Designing a minibinder against ribosomal protein bS6

The target was small ribosomal subunit protein bS6 from a Deltaproteobacteria bacterium: MQQYETLFVLHPEVPEAHVREIIERAKKLLEGMGAQVGQVHEWGLRDLAYPIQKLRRGNYVVIEYAATGEAVRELERTLRIADEVLRYISVRAAEVTRKVRPSRRKPVRPAAVADAPATVE

The starting design was a helical minibinder of 78 residues: RREAFKRAFELVRNAARGDPEFREYVEIFFDSMPGSENFREDFALFITLFIMLHGGSLSPEVRERLIRARREVARDLR

Folding the sequences together gives this model.
Amino acid sequence: MQQYETLFVLHPEVPEAHVREIIERAKKLLEGMGAQVGQVHEWGLRDLAYPIQKLRRGNYVVIEYAATGEAVRELERTLRIADEVLRYISVRAAEVTRKVRPSRRKPVRPAAVADAPATVE
Amino acid sequence: RREAFKRAFELVRNAARGDPEFREYVEIFFDSMPGSENFREDFALFITLFIMLHGGSLSPEVRERLIRARREVARDLR
Repeated sequence: MQQYETLFVLHPEVPEAHVREIIERAKKLLEGMGAQVGQVHEWGLRDLAYPIQKLRRGNYVVIEYAATGEAVRELERTLRIADEVLRYISVRAAEVTRKVRPSRRKPVRPAAVADAPATVE
Repeated sequence: RREAFKRAFELVRNAARGDPEFREYVEIFFDSMPGSENFREDFALFITLFIMLHGGSLSPEVRERLIRARREVARDLR
């Protein structure tokens, strides 16, 4: 089991209730494969750093979880075929030598992220 | 294709100077990258993910370097 972070970018017109349904389906998929889901960040609509399908905004979601690589691949497969998902990336996070979660995360300070003006971070 | 993002990697590595957690995160990301099919898009999203999730402790200078590196990679995605 290793620590992962998956970012997925949703079409800006997906309603919030549907965003939450997508998140719940992703969590259930991961948990069904033995993963331990940690924090979920719904960072909302943001300008994209580059256009995707000619869209300049997207809805950002990040899921932190501990899983096998097979669970990550299955999650990515479902994200790849979902019409609502513009892009996704999974990254294996640096492991905290003794503590697993959530203590290895540094708090994200909204002011530091919010200092990026119209540019998506 | 490792040479395909060597310049972007150098920019991110320089931005990570002095932050051991970010440098480790970058090395793990590069170890986990598959082929180079969409590496520039993946790299830009990686920078975005890191800034949004871990950027609260970054100095303004480091954050600015990361944003510039992402912009340079994104310029090639036209």

The site was a face of the target's β-sheet, where hydrophobic Leu7, Val62, Ile89 and Val91 lay among charged Glu5 and Arg87, with Tyr50 on a nearby loop. The binder rested on it mainly through helices 2 and 3. Every structure and effect on binding described here was computed, not measured. Each variant was made from, and compared with, the best design so far.

The first variant was L49N/L77A. The binder's Leu49 had packed on target Leu7, Val62 and Val91, and its Leu77 on target Tyr50. The prediction was that binding fell sharply. No reliable complex emerged. A polar amide suits a hydrophobic patch poorly and alanine offers little surface, so either mutation could have been responsible.

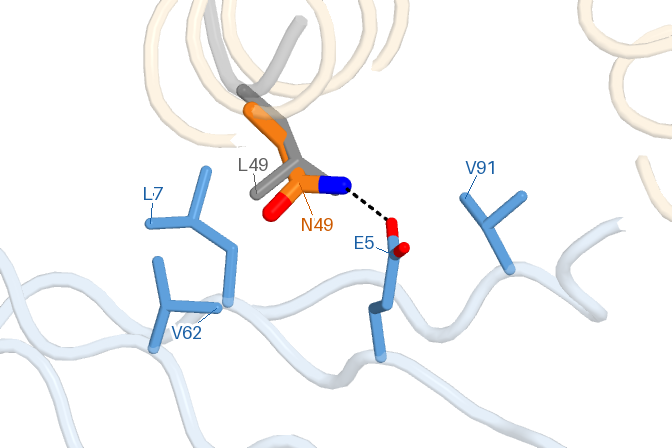
L49N beside target Glu5, Leu7, Val62 and Val91, with the old side chain gray, the new one orange and target residues blue. In every panel, a dashed line is a polar contact in that particular model; the discussion ignores those that don't recur across predictions.

E21V/M33Y/S57R changed residues in helix 2, a loop and helix 3, none in steady contact with the target. The predicted effect on affinity was strongly beneficial, and this became the best design so far. The binder shifted, adding contacts from its Tyr25 to target Ala94 and from its Leu49 to target Glu5. Of the new residues, only Val21 grazed the target, at Ala94, Val96 and Thr97. Better seating may explain the gain, but no single mutation could be credited.

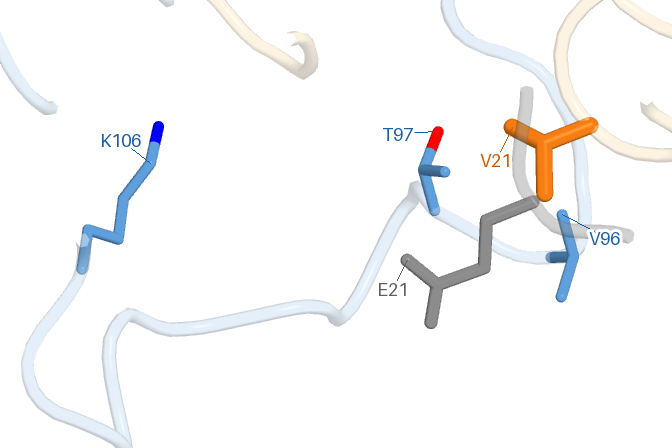
E21V with target Val96, Thr97 and Lys106.

D19N removed the charge from a loop aspartate that had no lasting target contact. The swap left a weaker predicted binder and was dropped. The pose moved, but Asn19 also stayed clear of the target, so the contacts did not explain the loss.

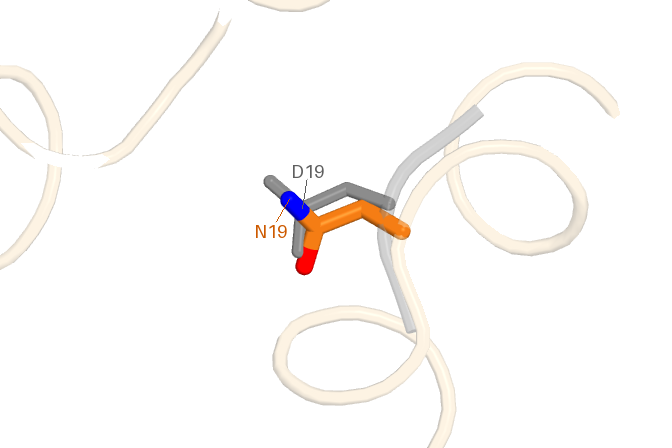
D19N, with the old binder laid onto the new pose and no target residue near enough to draw.

E24L replaced a helix 2 glutamate that packed on target Ala94 and Glu95 and hydrogen-bonded to the latter's backbone. Modelled engagement of the target waned. Leu24 touched target Ala94 and Val100 in a shifted pose, but these contacts probably could not repay the lost hydrogen bond.

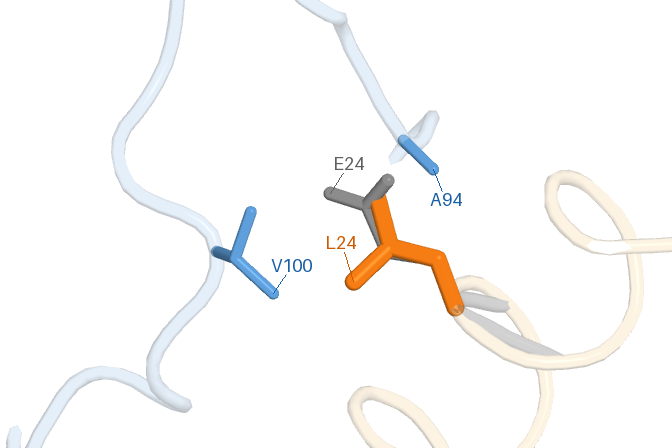
E24L with target Ala94 and Val100, the old binder laid onto the new pose.

A44H enlarged a helix 3 alanine that rested on target Tyr50. Predicted binding went up, and the mutation was kept. His44 packed on the same tyrosine, plausibly offering its ring more surface than a methyl group could. The gain came despite a shift that cost binder Glu41 its salt bridge to target Arg87, and binder Arg70 its packing on target Ala49.

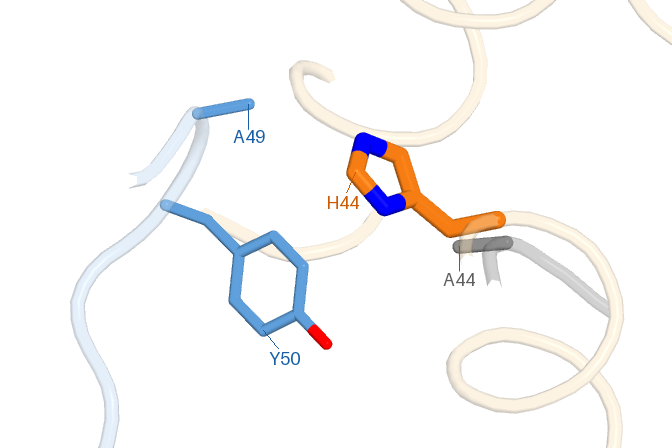
A44H with target Ala49 and Tyr50.

Y25E replaced a helix 2 tyrosine that hydrogen-bonded to target Glu5 and packed on it and on Val91, Ala93 and Ala94. The computed effect on affinity was severely detrimental. Glu25 retained only the Ala94 contact, and binder Glu24 lost its backbone hydrogen bond as the pose moved. Glutamate lacks both the ring and the donor hydroxyl, and its charge was probably unwelcome near Glu5.

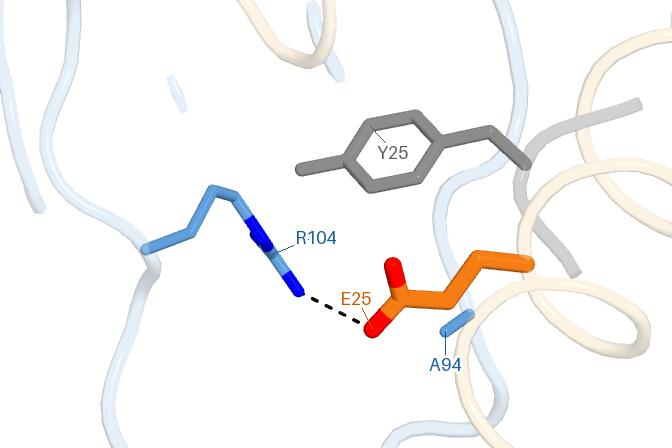
Y25E with target Ala94 and Arg104, the old binder laid onto the new pose.

S36R/H54R altered a loop serine with no steady target contact and a helix 3 histidine hydrogen-bonded to target Glu5. These swaps left about as good a predicted binder and were not adopted. Arg36 found no partner, while Arg54 formed a salt bridge with Glu5. Binder Arg57 gained packing on target Arg105, but Tyr25 lost its packing on Glu5, so gains and losses may have cancelled.

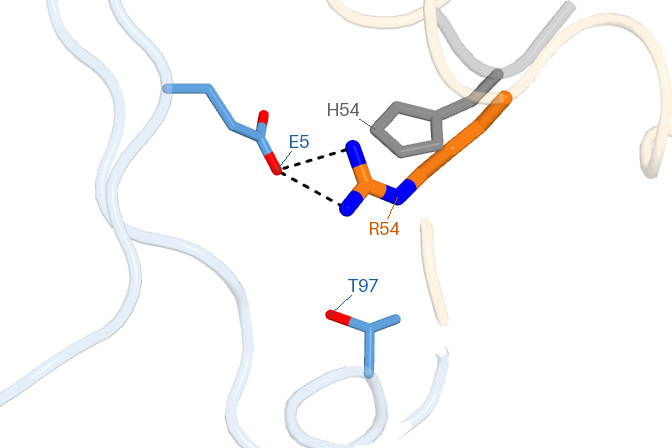
H54R with target Glu5 and Thr97.

Y25F/R78Y removed the hydroxyl that bonded to target Glu5 and replaced the terminal arginine, which brushed target Ala49 and Tyr50. Computed engagement dropped steeply. In a shifted pose, Phe25 still covered target Val91, Ala93 and Ala94 but no longer touched Glu5, and Tyr78 packed on target Tyr50 and Pro51. Together with Y25E, this suggested that the hydroxyl mattered, although R78Y may have shared the blame.

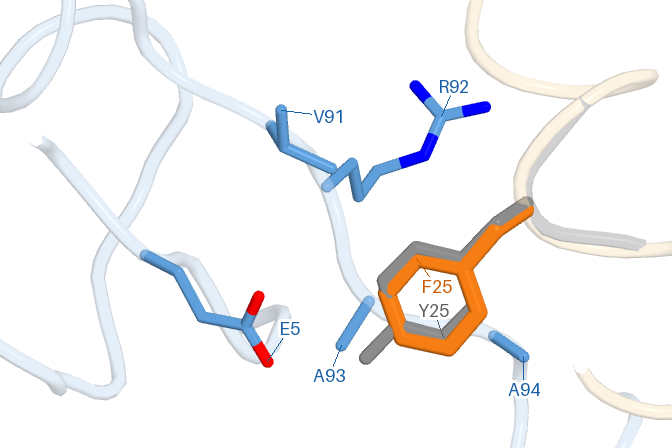
Y25F with target Glu5 and Val91 through Ala94, the old binder laid onto the new pose.

L49F/F50W/H54R enlarged three helix 3 residues. Leu49 had touched target Glu5, Leu7, Val62 and Val91, His54 had bonded to Glu5, and Phe50 had no regular partner on the target. The prediction put binding far lower. The binder could not be placed with confidence. Since H54R had been tolerated alongside S36R, crowding by the larger aromatics was the likelier cause.

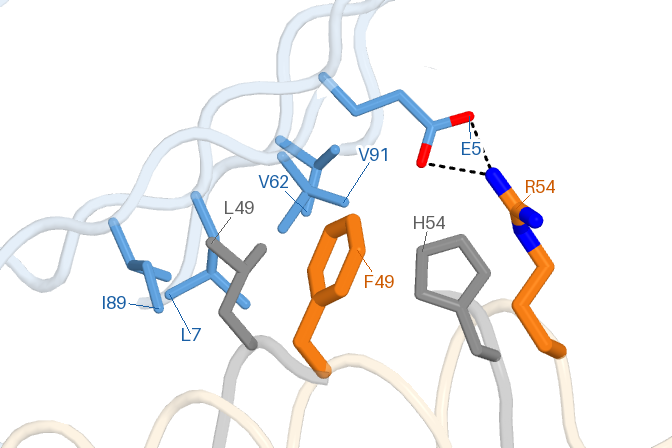
L49F and H54R with target Glu5, Leu7, Val62, Ile89 and Val91.

F46Y/R71Q changed a helix 3 phenylalanine lying on target Val91 and a helix 4 arginine that grazed target Glu121. The expected effect on affinity was detrimental. Tyr46 kept the Val91 contact as the binder shifted, and Gln71 had no steady contact. A hydroxyl may be costly in these hydrophobic surroundings, but the two mutations were not separated.

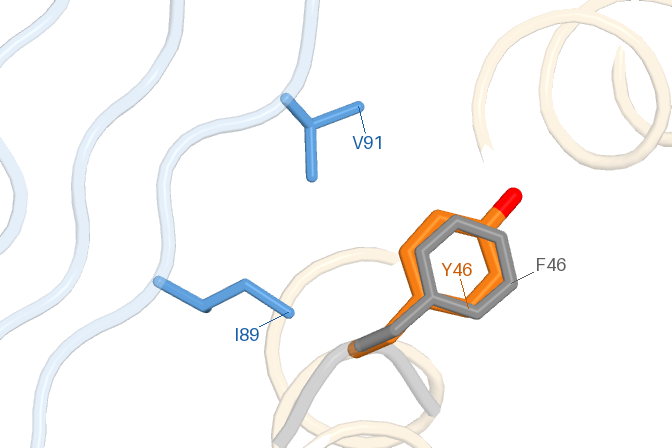
F46Y with target Ile89 and Val91.

E41D/L45Q altered two helix 3 residues. Glu41 had lightly touched target Tyr50 and Arg87, while Leu45 packed on target Leu7, Arg87, Tyr88 and Ile89. The swaps left a much weaker predicted binder. No dependable pose was found. As with Asn49, a polar amide on the hydrophobic sheet was the natural suspect, though the shortened acid could have contributed.

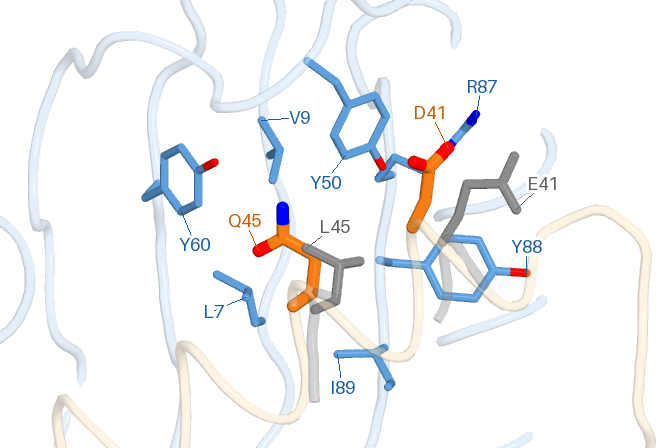
L45Q and E41D, laid onto the earlier design's pose, with target Leu7, Tyr50 and Arg87 through Ile89 among the residues drawn.

I28W/L53M replaced a helix 2 isoleucine on target Arg92 and a helix 3 leucine on target Glu5, His41 and Val62. Modelled engagement intensified, and both mutations were carried forward. Trp28 spread across target Ser90, Val91 and Arg92, while Met53 kept the leucine's partners and added target Glu64. As the pose adjusted, binder Phe29, Glu41 and His54 gained packing on target Ile89, Arg87 and Thr97, respectively. The broad ring and the flexible methionine may both have improved coverage.

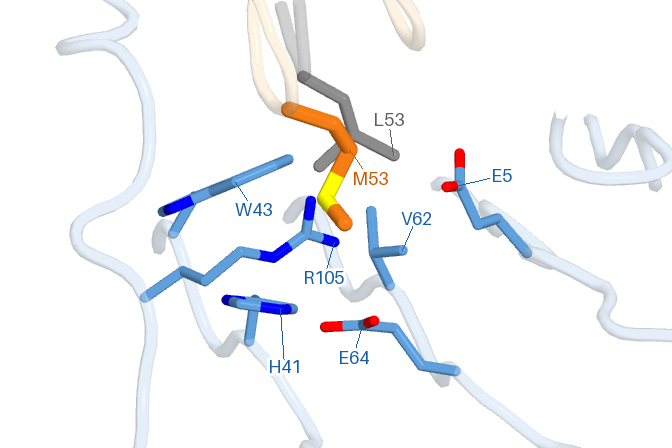
L53M with target Glu5, His41, Trp43, Val62, Glu64 and Arg105.

L49F was then tried alone, replacing the leucine on target Glu5, Leu7, Val62 and Val91. Predicted binding went down. Phe49 lost Val62, binder Tyr25 and Met53 stopped packing on Glu5, and His54 lost its hydrogen bond there. The rigid ring probably fitted poorly and disturbed its neighbors, so being hydrophobic was not enough.

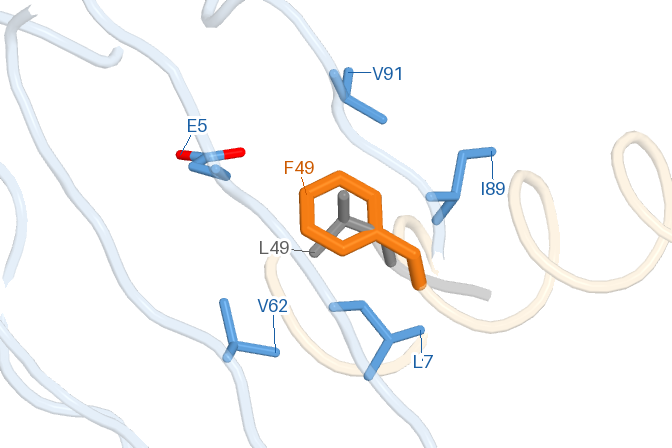
L49F with target Glu5, Leu7, Val62, Ile89 and Val91.

G55I/R70L changed a helix 3 glycine without steady target contact and a helix 4 arginine that skimmed target Ala49 and Val113. The predicted effect on affinity was very harmful. Ile55 made no stable contact, and Leu70 reached target Pro51 and Ile52. The binder moved, and its Glu41, Leu45 and His54 lost packing on target Tyr50, Tyr88 and Thr97, respectively. Either mutation might have pulled it out of place.

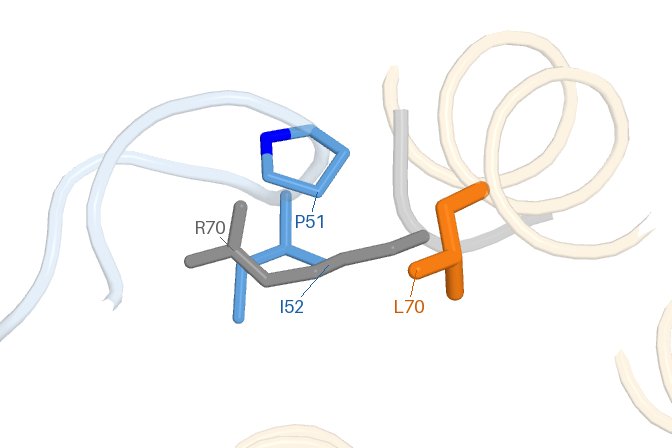
R70L with target Pro51 and Ile52, the old binder laid onto the new pose.

F29R replaced a helix 2 phenylalanine packed on target Ile89. The swap left a far weaker binder in the prediction. Arg29 still touched Ile89, but the pose shifted and binder Tyr33, which by now packed on Ile89 and hydrogen-bonded to the target's Ser90 backbone, lost both contacts. A charge probably suited this hydrophobic cluster badly, and a regained salt bridge from binder Glu41 to target Arg87 did not compensate.

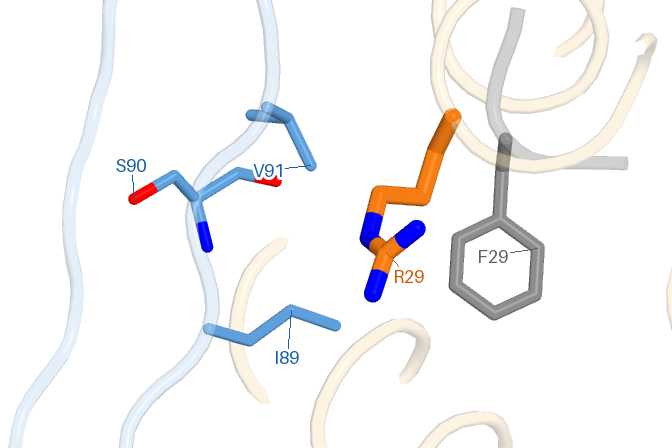
F29R with target Ile89, Ser90 and Val91.

Y25E/D42K/L49F changed the two residues that shared target Glu5 and Val91, plus a helix 3 aspartate that brushed target Tyr88 and Ile89. Computed engagement waned greatly. The modelling gave no trustworthy arrangement. Y25E and L49F had each been unfavorable alone, so little could be learned about Lys42.

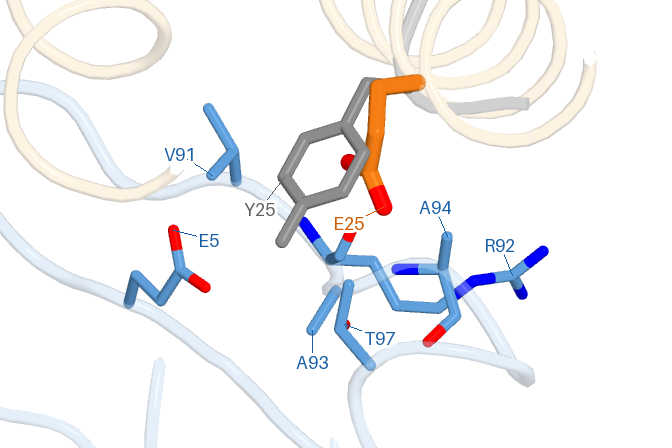
Y25E, laid onto the earlier design's pose, with target Glu5, Val91 through Ala94 and Thr97.

F30Y added a hydroxyl to a helix 2 phenylalanine that had no steady target contact. Binding was predicted to be much lower. Tyr30 made no steady contact either, yet the binder shifted, Trp28 left target Ser90, and Tyr33 again lost its packing and hydrogen bond. The hydroxyl may have acted indirectly, by disturbing the binder's own packing.

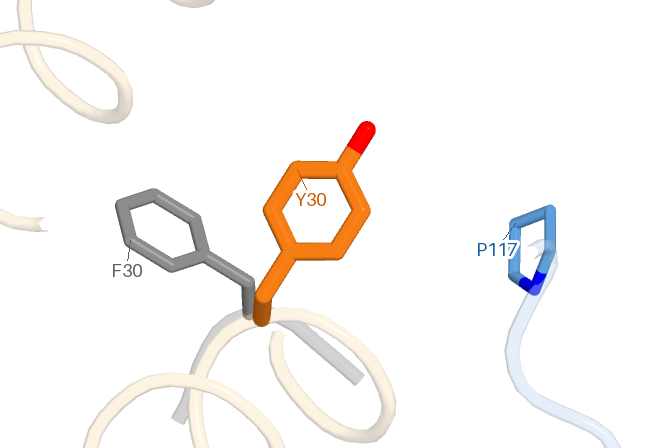
F30Y with target Pro117, the old binder laid onto the new pose.

The best design overall carried E21V/I28W/M33Y/A44H/L53M/S57R. It had a confidently modelled interface and was predicted to bind far better than the starting design: RREAFKRAFELVRNAARGDPVFREYVEWFFDSYPGSENFREDFHLFITLFIMMHGGRLSPEVRERLIRARREVARDLR

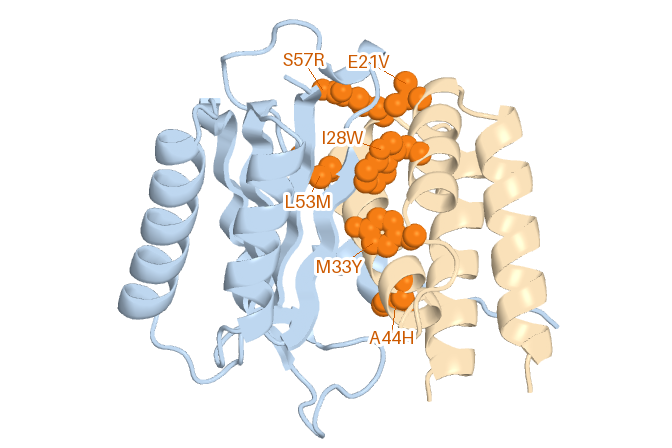
The final complex, with the target pale blue, the binder pale orange and side chains that differ from the start as orange spheres.

The predictions favored a hydrophobic center on the target's Leu7, Val62, Ile89 and Val91, covered by binder leucines at 45 and 49 and phenylalanines at 29 and 46. Around it they favored hydrogen bonds: binder Tyr25 and His54 to target Glu5, and binder Glu24 and Tyr33 to the target backbone. Larger side chains suited the rim, with His44 on target Tyr50 and, as a pair, Trp28 along target Ser90 to Arg92 and Met53 reaching target Glu64.

The predictions argued against polar or charged groups in the center, phenylalanine at binder position 49, and giving up the hydrogen bonds of Glu24 or Tyr25. Added salt bridges brought no net gain in the variants that formed them. Even binder Asp19 and Phe30, without steady target contacts, were best left unchanged.